A tryptophan on a β-strand of the putative lipoprotein LppP from Mycobacterium tuberculosis marked the site addressed here, a surface of strands bordered by proline-rich loops. A 63-residue minibinder was varied against it, each candidate being made from the running best. All structures and outcomes below were predicted by a structural model and, though plausible, were not verified by experiment.

Target sequence: CAWKPPTTRPSPPNTCKDSDGPTADTVRQAIAAVPIVVPGSKWVEITRGHTRNCRLHWVQIIPTIASQSTPQQLLFFDRNIPLGSPTRNPKPYITVLPAGDDTVTVQYQWQIGSDQECCPTGIGTVRFHIGSDGKLEALGSIPHQ

Starting binder sequence: LRRFFEEFARAKNLKIRFEDGKLFVEADGNTQQYNLDYHAELVMRQLHRQFGGDPEAVRRVFQ

Folding the sequences together gives this model.
């Protein structure tokens, strides 16, 4: 091949089948298992996605009563098998970046010093994949734990 | 609200679509699904942090 642009790969729309991810019942049960941390509130799903190989799925939940710095949690699934959460405690400002083939990159942010709630300046990332033992595995340290 | 998401997506060259009350955002060969029923403001703030944007613009829309 005479050209070498590593970035011209077209990205298809979602190529995963609905049956590749967790069922609604599996997600509901996983959410119900997360302890409530905001009194008078419950956990609701706001975002979900998956790796390009359609195996590692994630669901992002936040409290129904929420602020910009509200605690949030991620729930991971190997298709329809729950893998649990990447952190014991919920964390604020979670952003899941576009996934790789078999990895999910999660950006965590936090307020430093006099940071306003809108605008945390602490930032770090970590990648997750399904390890050889079938469990969720972090590739590196989870930031600001 | 839909118009705000569409304007942001155009400014950041993101492909979006709305289907069955959900927002789908395509970036870098990946599609993420957002549920706007509960926290449209927090979703937009997350997108602004991820793709760059003025948090004050979000505040003005959702105040």
């Amino acid at each position: 091949c005479a050209w070498k642009p590593p970035t011209t790969r077209p990205s298809p729309p979602n190529t995963c089948k609905d049956s590749d991810g967790p069922t609604a019942d599996t997600v509901r049960q996983a959410i119900a298992a997360v302890p409530i941390v905001v009194p008078g509130s419950k956990w609701v799903e706001i975002t979900r996605g998956h790796t390009r190989n359609c195996r590692l799925h994630w669901v992002q939940i936040i409290p129904t009563i929420a602020s910009q710095s509200t605690p949030q949690q991620l729930l991971f699934f190997d298709r329809n098998i729950p893998l649990g959460s990447p952190t014991r405690n919920p964390k604020p400002y979670i952003t899941v970046l576009p996934a790789g083939d078999d990895t999910v990159t999660v950006q965590y942010q936090w307020q430093i010093g006099s940071d306003q709630e809108c605008c945390p300046t602490g930032i770090g990332t970590v990648r997750f994949h399904i390890g050889s033992d079938g469990k969720l595995e972090a590739l590196g340290s989870i930031p600001h734990q | 609200l839909r118009r705000f998401f569409e304007e942001f997506a155009r400014a950041k060259n993101l492909k979006i679509r709305f289907e069955d009350g959900k927002l789908f955002v395509e970036a870098d060969g990946n599609t993420q699904q957002y549920n706007l029923d509960y926290h449209a403001e927090l979703v937009m703030r997350q997108l602004h942090r991820q793709f760059g944007g003025d948090p004050e613009a979000v505040r003005r829309v959702f105040q």

In the starting design, the binder's third strand paired with a target strand through backbone hydrogen bonds from Gln33 to target Arg48 and from Asn35 to target Ile46. Binder Gln32 lay against the tryptophan, Trp58. The following loop reached target Val44, Ile62 and Thr64, the second helix met target Gln68, Tyr93 and Thr95, and the third helix touched target Cys119.

With Gln33→Glu, Tyr34→Lys and Tyr38→Phe, predicted binding to the target improved. In the binder's third strand, Glu33 kept the backbone pairing with target Arg48, although it lay near the like charge of target Glu45. Lys34 rested on target Thr47 as the tyrosine had, and Phe38 in the loop still covered target Val44 and Thr64. Binder Gln32 gained contact with Thr47, while Asn35 lost a hydrogen bond to the Glu45 backbone. These small shifts did not single out a cause, and all three mutations were carried forward.

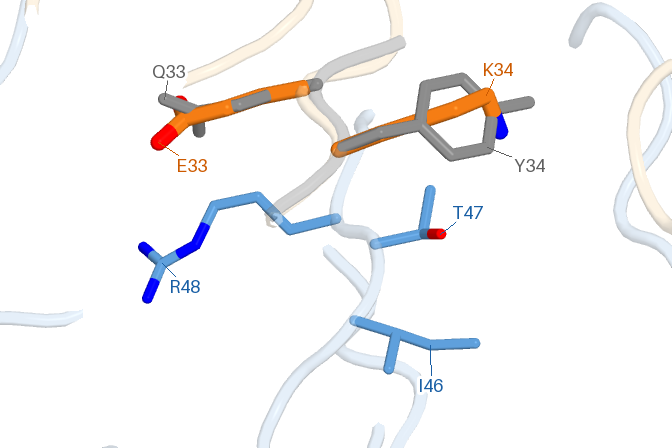
Gln33→Glu and Tyr34→Lys, with old side chains in gray, new ones in orange, and target Ile46, Thr47 and Arg48 in blue. The close-ups each come from a single predicted structure, whose polar contacts are dashed; a bond that most other predictions lack is treated as absent in the text.

Predicted affinity after Glu33→Gln, Lys34→Tyr and Arg59→Lys stood far below that of the running best. Gln33 held the backbone pairing with target Arg48 but no longer packed against it. Tyr34 still met target Thr47, though binder Gln32 ceased to, and position 59 in the third helix had no stable target contact with either side chain. The flexible lysine may have suited position 34 better than a ring, but the effects could not be separated. The candidate was discarded.

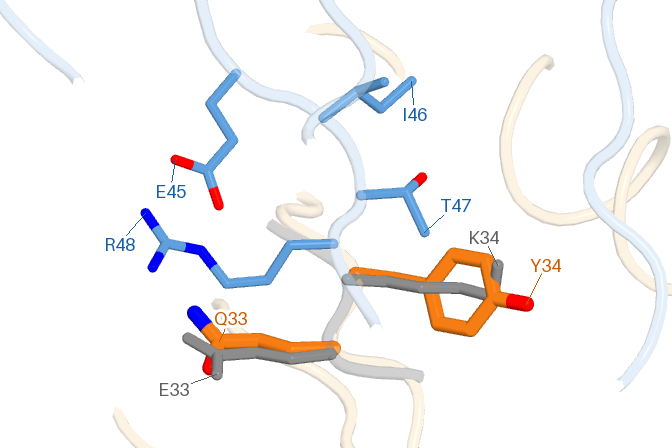
Glu33→Gln and Lys34→Tyr beside target Glu45, Ile46, Thr47 and Arg48.

As a variant of the running best, the candidate with Glu33→Gln and His39→Leu was predicted to be a far weaker binder, and was dropped. Binder His39 had lain against target Ile62, Thr64 and Ala66 and hydrogen-bonded to the backbone of Pro63 and Thr64, while Glu33 had paired with target Arg48. The candidate could not be placed reliably, so its contacts were unknown. A leucine side chain cannot form hydrogen bonds, which may have mattered beside this stretch of target backbone.

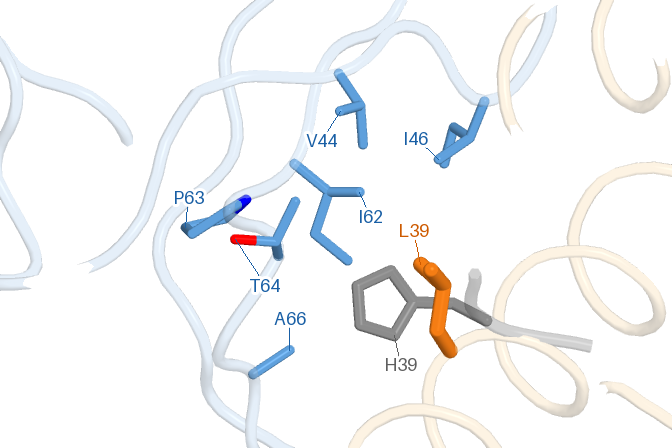
His39→Leu among target Val44, Ile46, Ile62, Pro63, Thr64 and Ala66.

After Asn13→Gly, modelled binding was essentially unchanged. This binder loop position made no lasting contact with the target before or after, which probably explained its tolerance. Elsewhere, binder Ala27 gained contact with target Pro98 and His39 lost its hydrogen bond to target Thr64. The running best was retained.

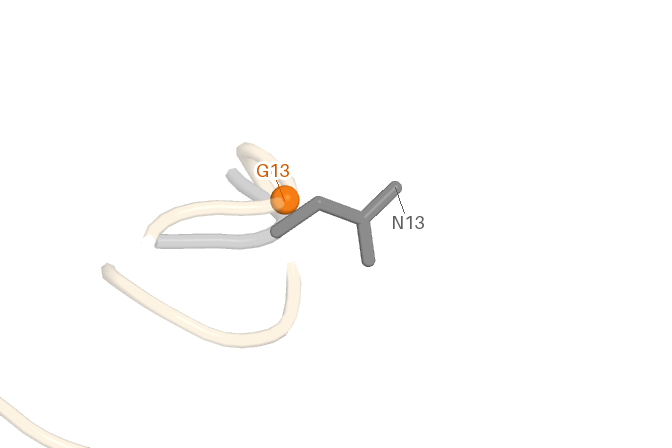
Asn13→Gly, with no target residue near enough to be drawn.

Computed affinity after Glu33→Gln, Lys34→Phe and His39→Leu fell far below that of the running best. Gln33 remained paired with target Arg48 and added a backbone hydrogen bond to target Thr47, on which Phe34 rested in place of the lysine. Leu39, however, touched target Val44 instead, giving up the histidine's packing and hydrogen bonds around target Pro63 and Thr64. Binder Gln32 also lost its bond to the backbone of target Val96. Both candidates containing Leu39 had fared poorly, suggesting a need for polarity there, although both also contained Gln33. None of the mutations was kept.

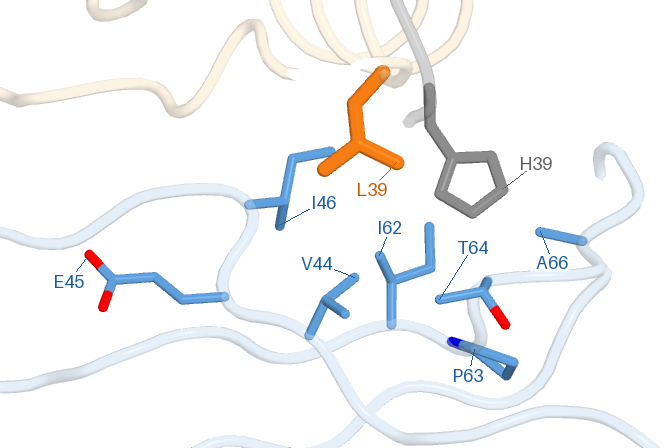
His39→Leu with target Val44, Glu45, Ile46, Ile62, Pro63, Thor64 and Ala66.

The candidate with Asn13→Gly, His39→Asn and Arg59→Lys was a stronger predicted binder than the running best, and replaced it. Asn39 only grazed target Ile62 and Ala66, so the histidine's hydrogen bonds were apparently dispensable. A small polar residue may have been easier than leucine to accommodate in this loop. Positions 13 and 59 still lacked stable target contacts. Binder Arg49 gained a hydrogen bond to the backbone of target Cys118, and Phe38 lost contact with target Thr64. The contacts did not clearly account for the gain.

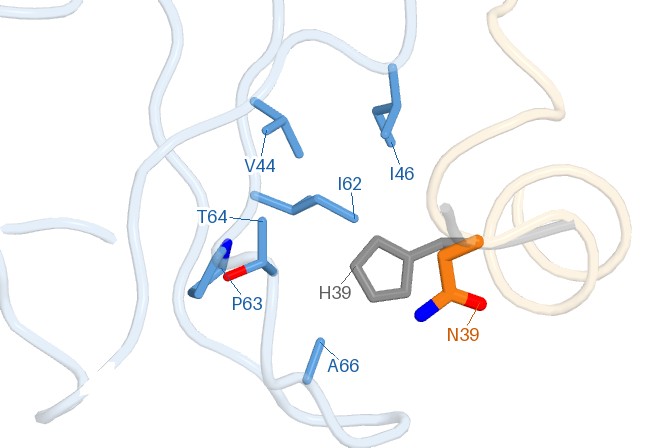
His39→Asn near target Val44, Ile46, Ile62, Pro63, Thor64 and Ala66.

Following Asn35→Val, predicted binding stayed about the same. Valine reproduced the asparagine's backbone pairing and packing with target Ile46, as might be expected of a residue well suited to strands in a position held through its main chain. Binder residues 29 to 31 gained hydrogen bonds to the target, whereas Gln32 and Arg49 lost contact with target Thr47 and Tyr93, respectively. The mutation was not adopted.

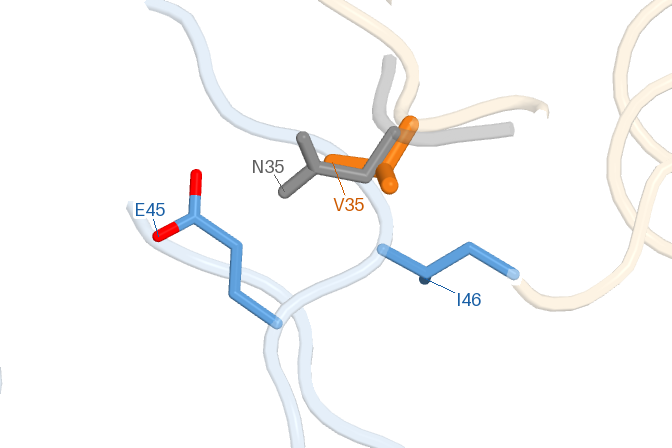
Asn35→Val opposite target Glu45 and Ile46.

Expected affinity after Asp28→Trp, Gln32→Ser and Asn35→Tyr lay far below that of the running best. In the binder, the backbone of loop residue Asp28 had bonded to target Arg52, and Asn35 had paired with target Ile46. Gln32 had lain against target Thr47 and Trp58 while bonding to the Val96 backbone. No dependable arrangement emerged for the candidate, which was set aside. Serine was possibly too short to replace the glutamine, although either new aromatic residue could also have interfered.

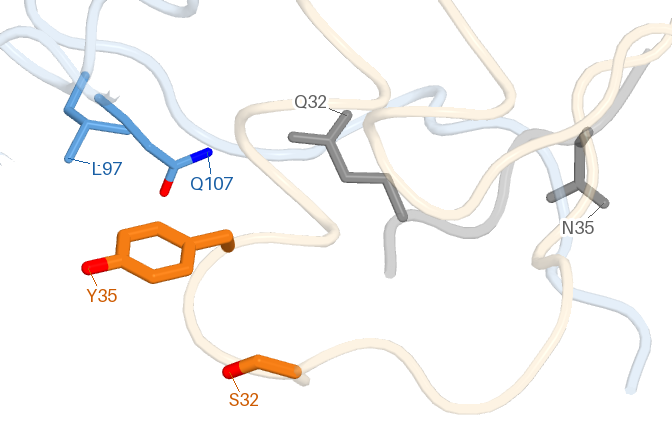
Gln32→Ser and Asn35→Tyr with target Leu97 and Gln107, the old binder overlaid on the new pose.

The variant carrying Gln32→Met, Asn35→Arg and Pro55→Val was modelled as a much weaker binder and was not kept. Its position on the target was uncertain. Methionine has roughly the reach of glutamine but lacks the amide that had bonded to target Val96, a possible reason for the loss. The other mutations also altered interface residues, since binder Asn35 had rested on target Ile46 and Pro55, in the third helix, on target Cys119.

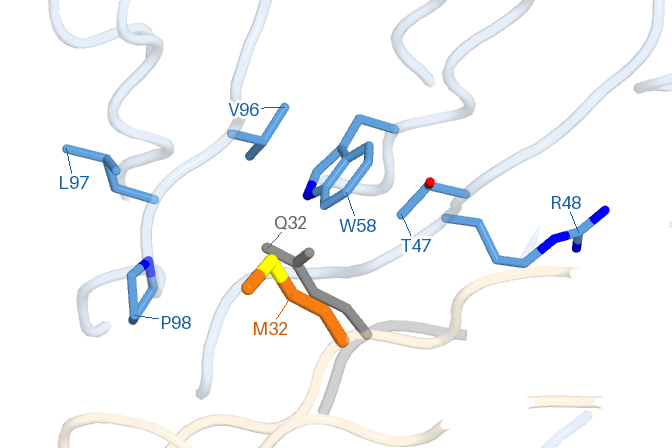
Gln32→Met among target Thr47, Arg48, Trp58, Val96, Leu97 and Pro98.

With Glu33→Gln and Phe38→Glu, computed binding improved slightly, and both mutations were carried forward. Gln33 preserved the pairing and packing with target Arg48 while removing a negative charge near target Glu45. Glu38 leaned on target Val44 as the phenylalanine had, so that contact needed no ring, and binder Asn30 gained a hydrogen bond to the backbone of target His50. Relief of repulsion may have contributed. The result also suggested that Gln33 alone had not caused the earlier large losses.

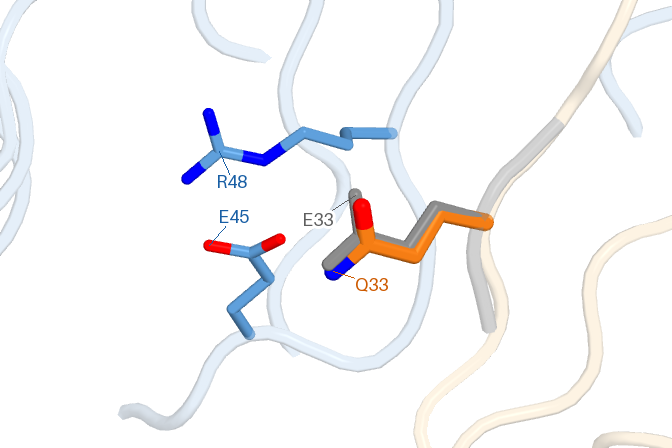
Glu33→Gln beside target Glu45 and Arg48.

Predicted affinity after Gly29→Glu and Lys34→Tyr stood below that of the running best, which remained in place. Binder loop residue Gly29 had only skimmed target Pro12 and Arg52, whereas Glu29 hydrogen-bonded to target Ser11 and lay against it and Pro13. Tyr34 kept the contact with target Thr47, but binder Gln32 and Gln46 lost theirs. Every replacement of Lys34 by an aromatic residue had coincided with Gln32 leaving Thr47, suggesting crowding there, although losing the flexible glycine could also have been costly.

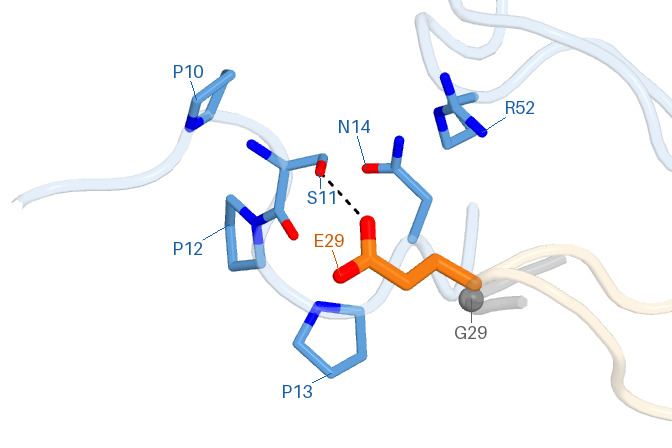
Gly29→Glu near target Pro10, Ser11, Pro12, Pro13, Asn14 and Arg52.

As a variant of the running best, the candidate with Lys15→Leu, Thr31→Gln and Phe51→His was a far weaker predicted binder and was discarded. Lys15 in the binder's first strand had made no stable contact, Thr31 in the third had lightly brushed target Asn14 and residues 48 to 50, and Phe51 in the second helix had rested on target Pro98. The new complex was too uncertain to interpret. A more polar ring may have suited the proline less well, but that mutation was not isolated.

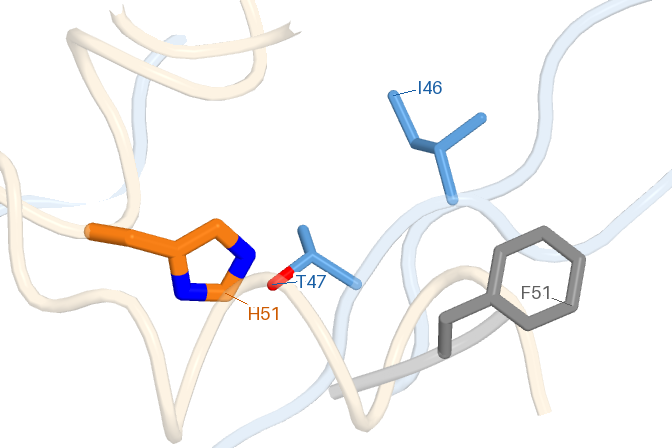
Phe51→His with target Ile46 and Thr47, the old binder superimposed on the new pose.

After Arg45→Tyr, predicted binding improved, and the candidate became the running best. In the binder's second helix, tyrosine kept the arginine's hydrogen bond and packing with target Gln68 and extended onto target Cys118. The third helix also engaged further, with binder Glu56 meeting target Cys119, and Lys59 touching Cys118 and bonding to target Gln116. The gain belonged to this single mutation, plausibly because tyrosine offered a broad surface to the cysteine-bearing loop while remaining able to hydrogen-bond.

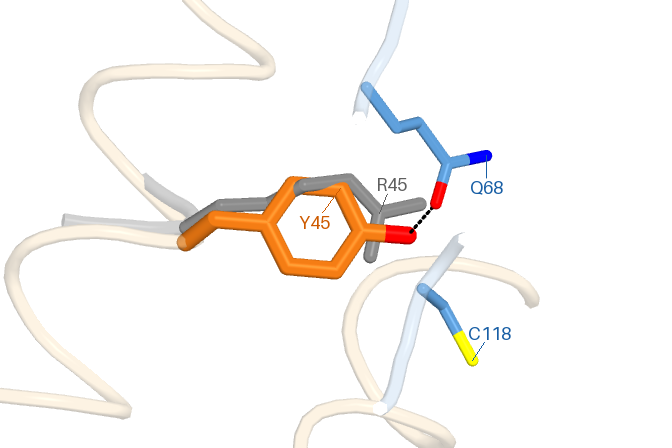
Arg45→Tyr beside target Gln68 and Cys118.

Modelled affinity after Asn39→Leu and Phe51→Tyr was far below that of the running best, and neither mutation was retained. Binder Asn39 had sat at the margin of target Ile46, Ile62 and Ala66, and Phe51 against target Pro98. The candidate had no reliable placement, leaving the cause unresolved. The result agreed with earlier losses involving leucine at position 39 or added polarity at position 51.

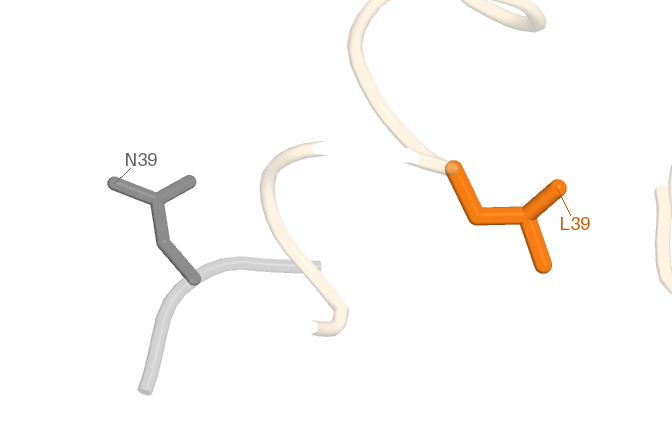
Asn39→Leu, with the old binder overlaid on the new pose and no target residue within drawing distance.

The best design overall was the candidate that introduced Arg45→Tyr, and it was predicted to bind far better than the starting design. It also carried Asn13→Gly, Tyr34→Lys, Tyr38→Glu, His39→Asn and Arg59→Lys, with position 33 restored to glutamine.

Final binder sequence: LRRFFEEFARAKGLKIRFEDGKLFVEADGNTQQKNLDENAELVMYQLHRQFGGDPEAVKRVFQ

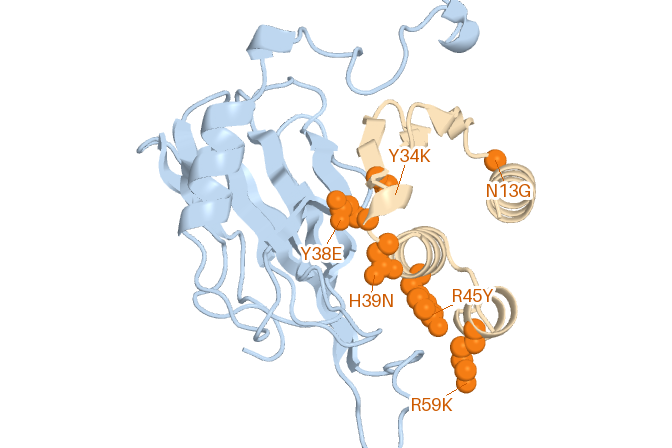
The whole final complex, with the target in pale blue, the binder in pale orange and side chains differing from the start as orange spheres.

Taken together, the predictions favored a binder strand paired with target Ile46 and Arg48 through the backbone of positions 35 and 33. Asparagine or valine served at 35, and glutamine or glutamate at 33. The better designs had Gln32 reaching target Trp58 and the Val96 backbone, a flexible lysine at 34 over target Thr47, and a small polar residue at 39, while position 38 needed no ring. In the helices, the clearest preference was for tyrosine at 45, spanning target Gln68 and Cys118. It was accompanied by hydrogen-bonding side chains at 46, 49 and 50, a nonpolar ring at 51 against target Pro98, and Pro55, Glu56 and Lys59 along the target's cysteine-bearing loop. The predictions disfavored leucine at 39, aromatic residues at 34, replacement of Gln32 by serine or methionine, and more polar rings at 51, although each of these was seen only alongside other mutations.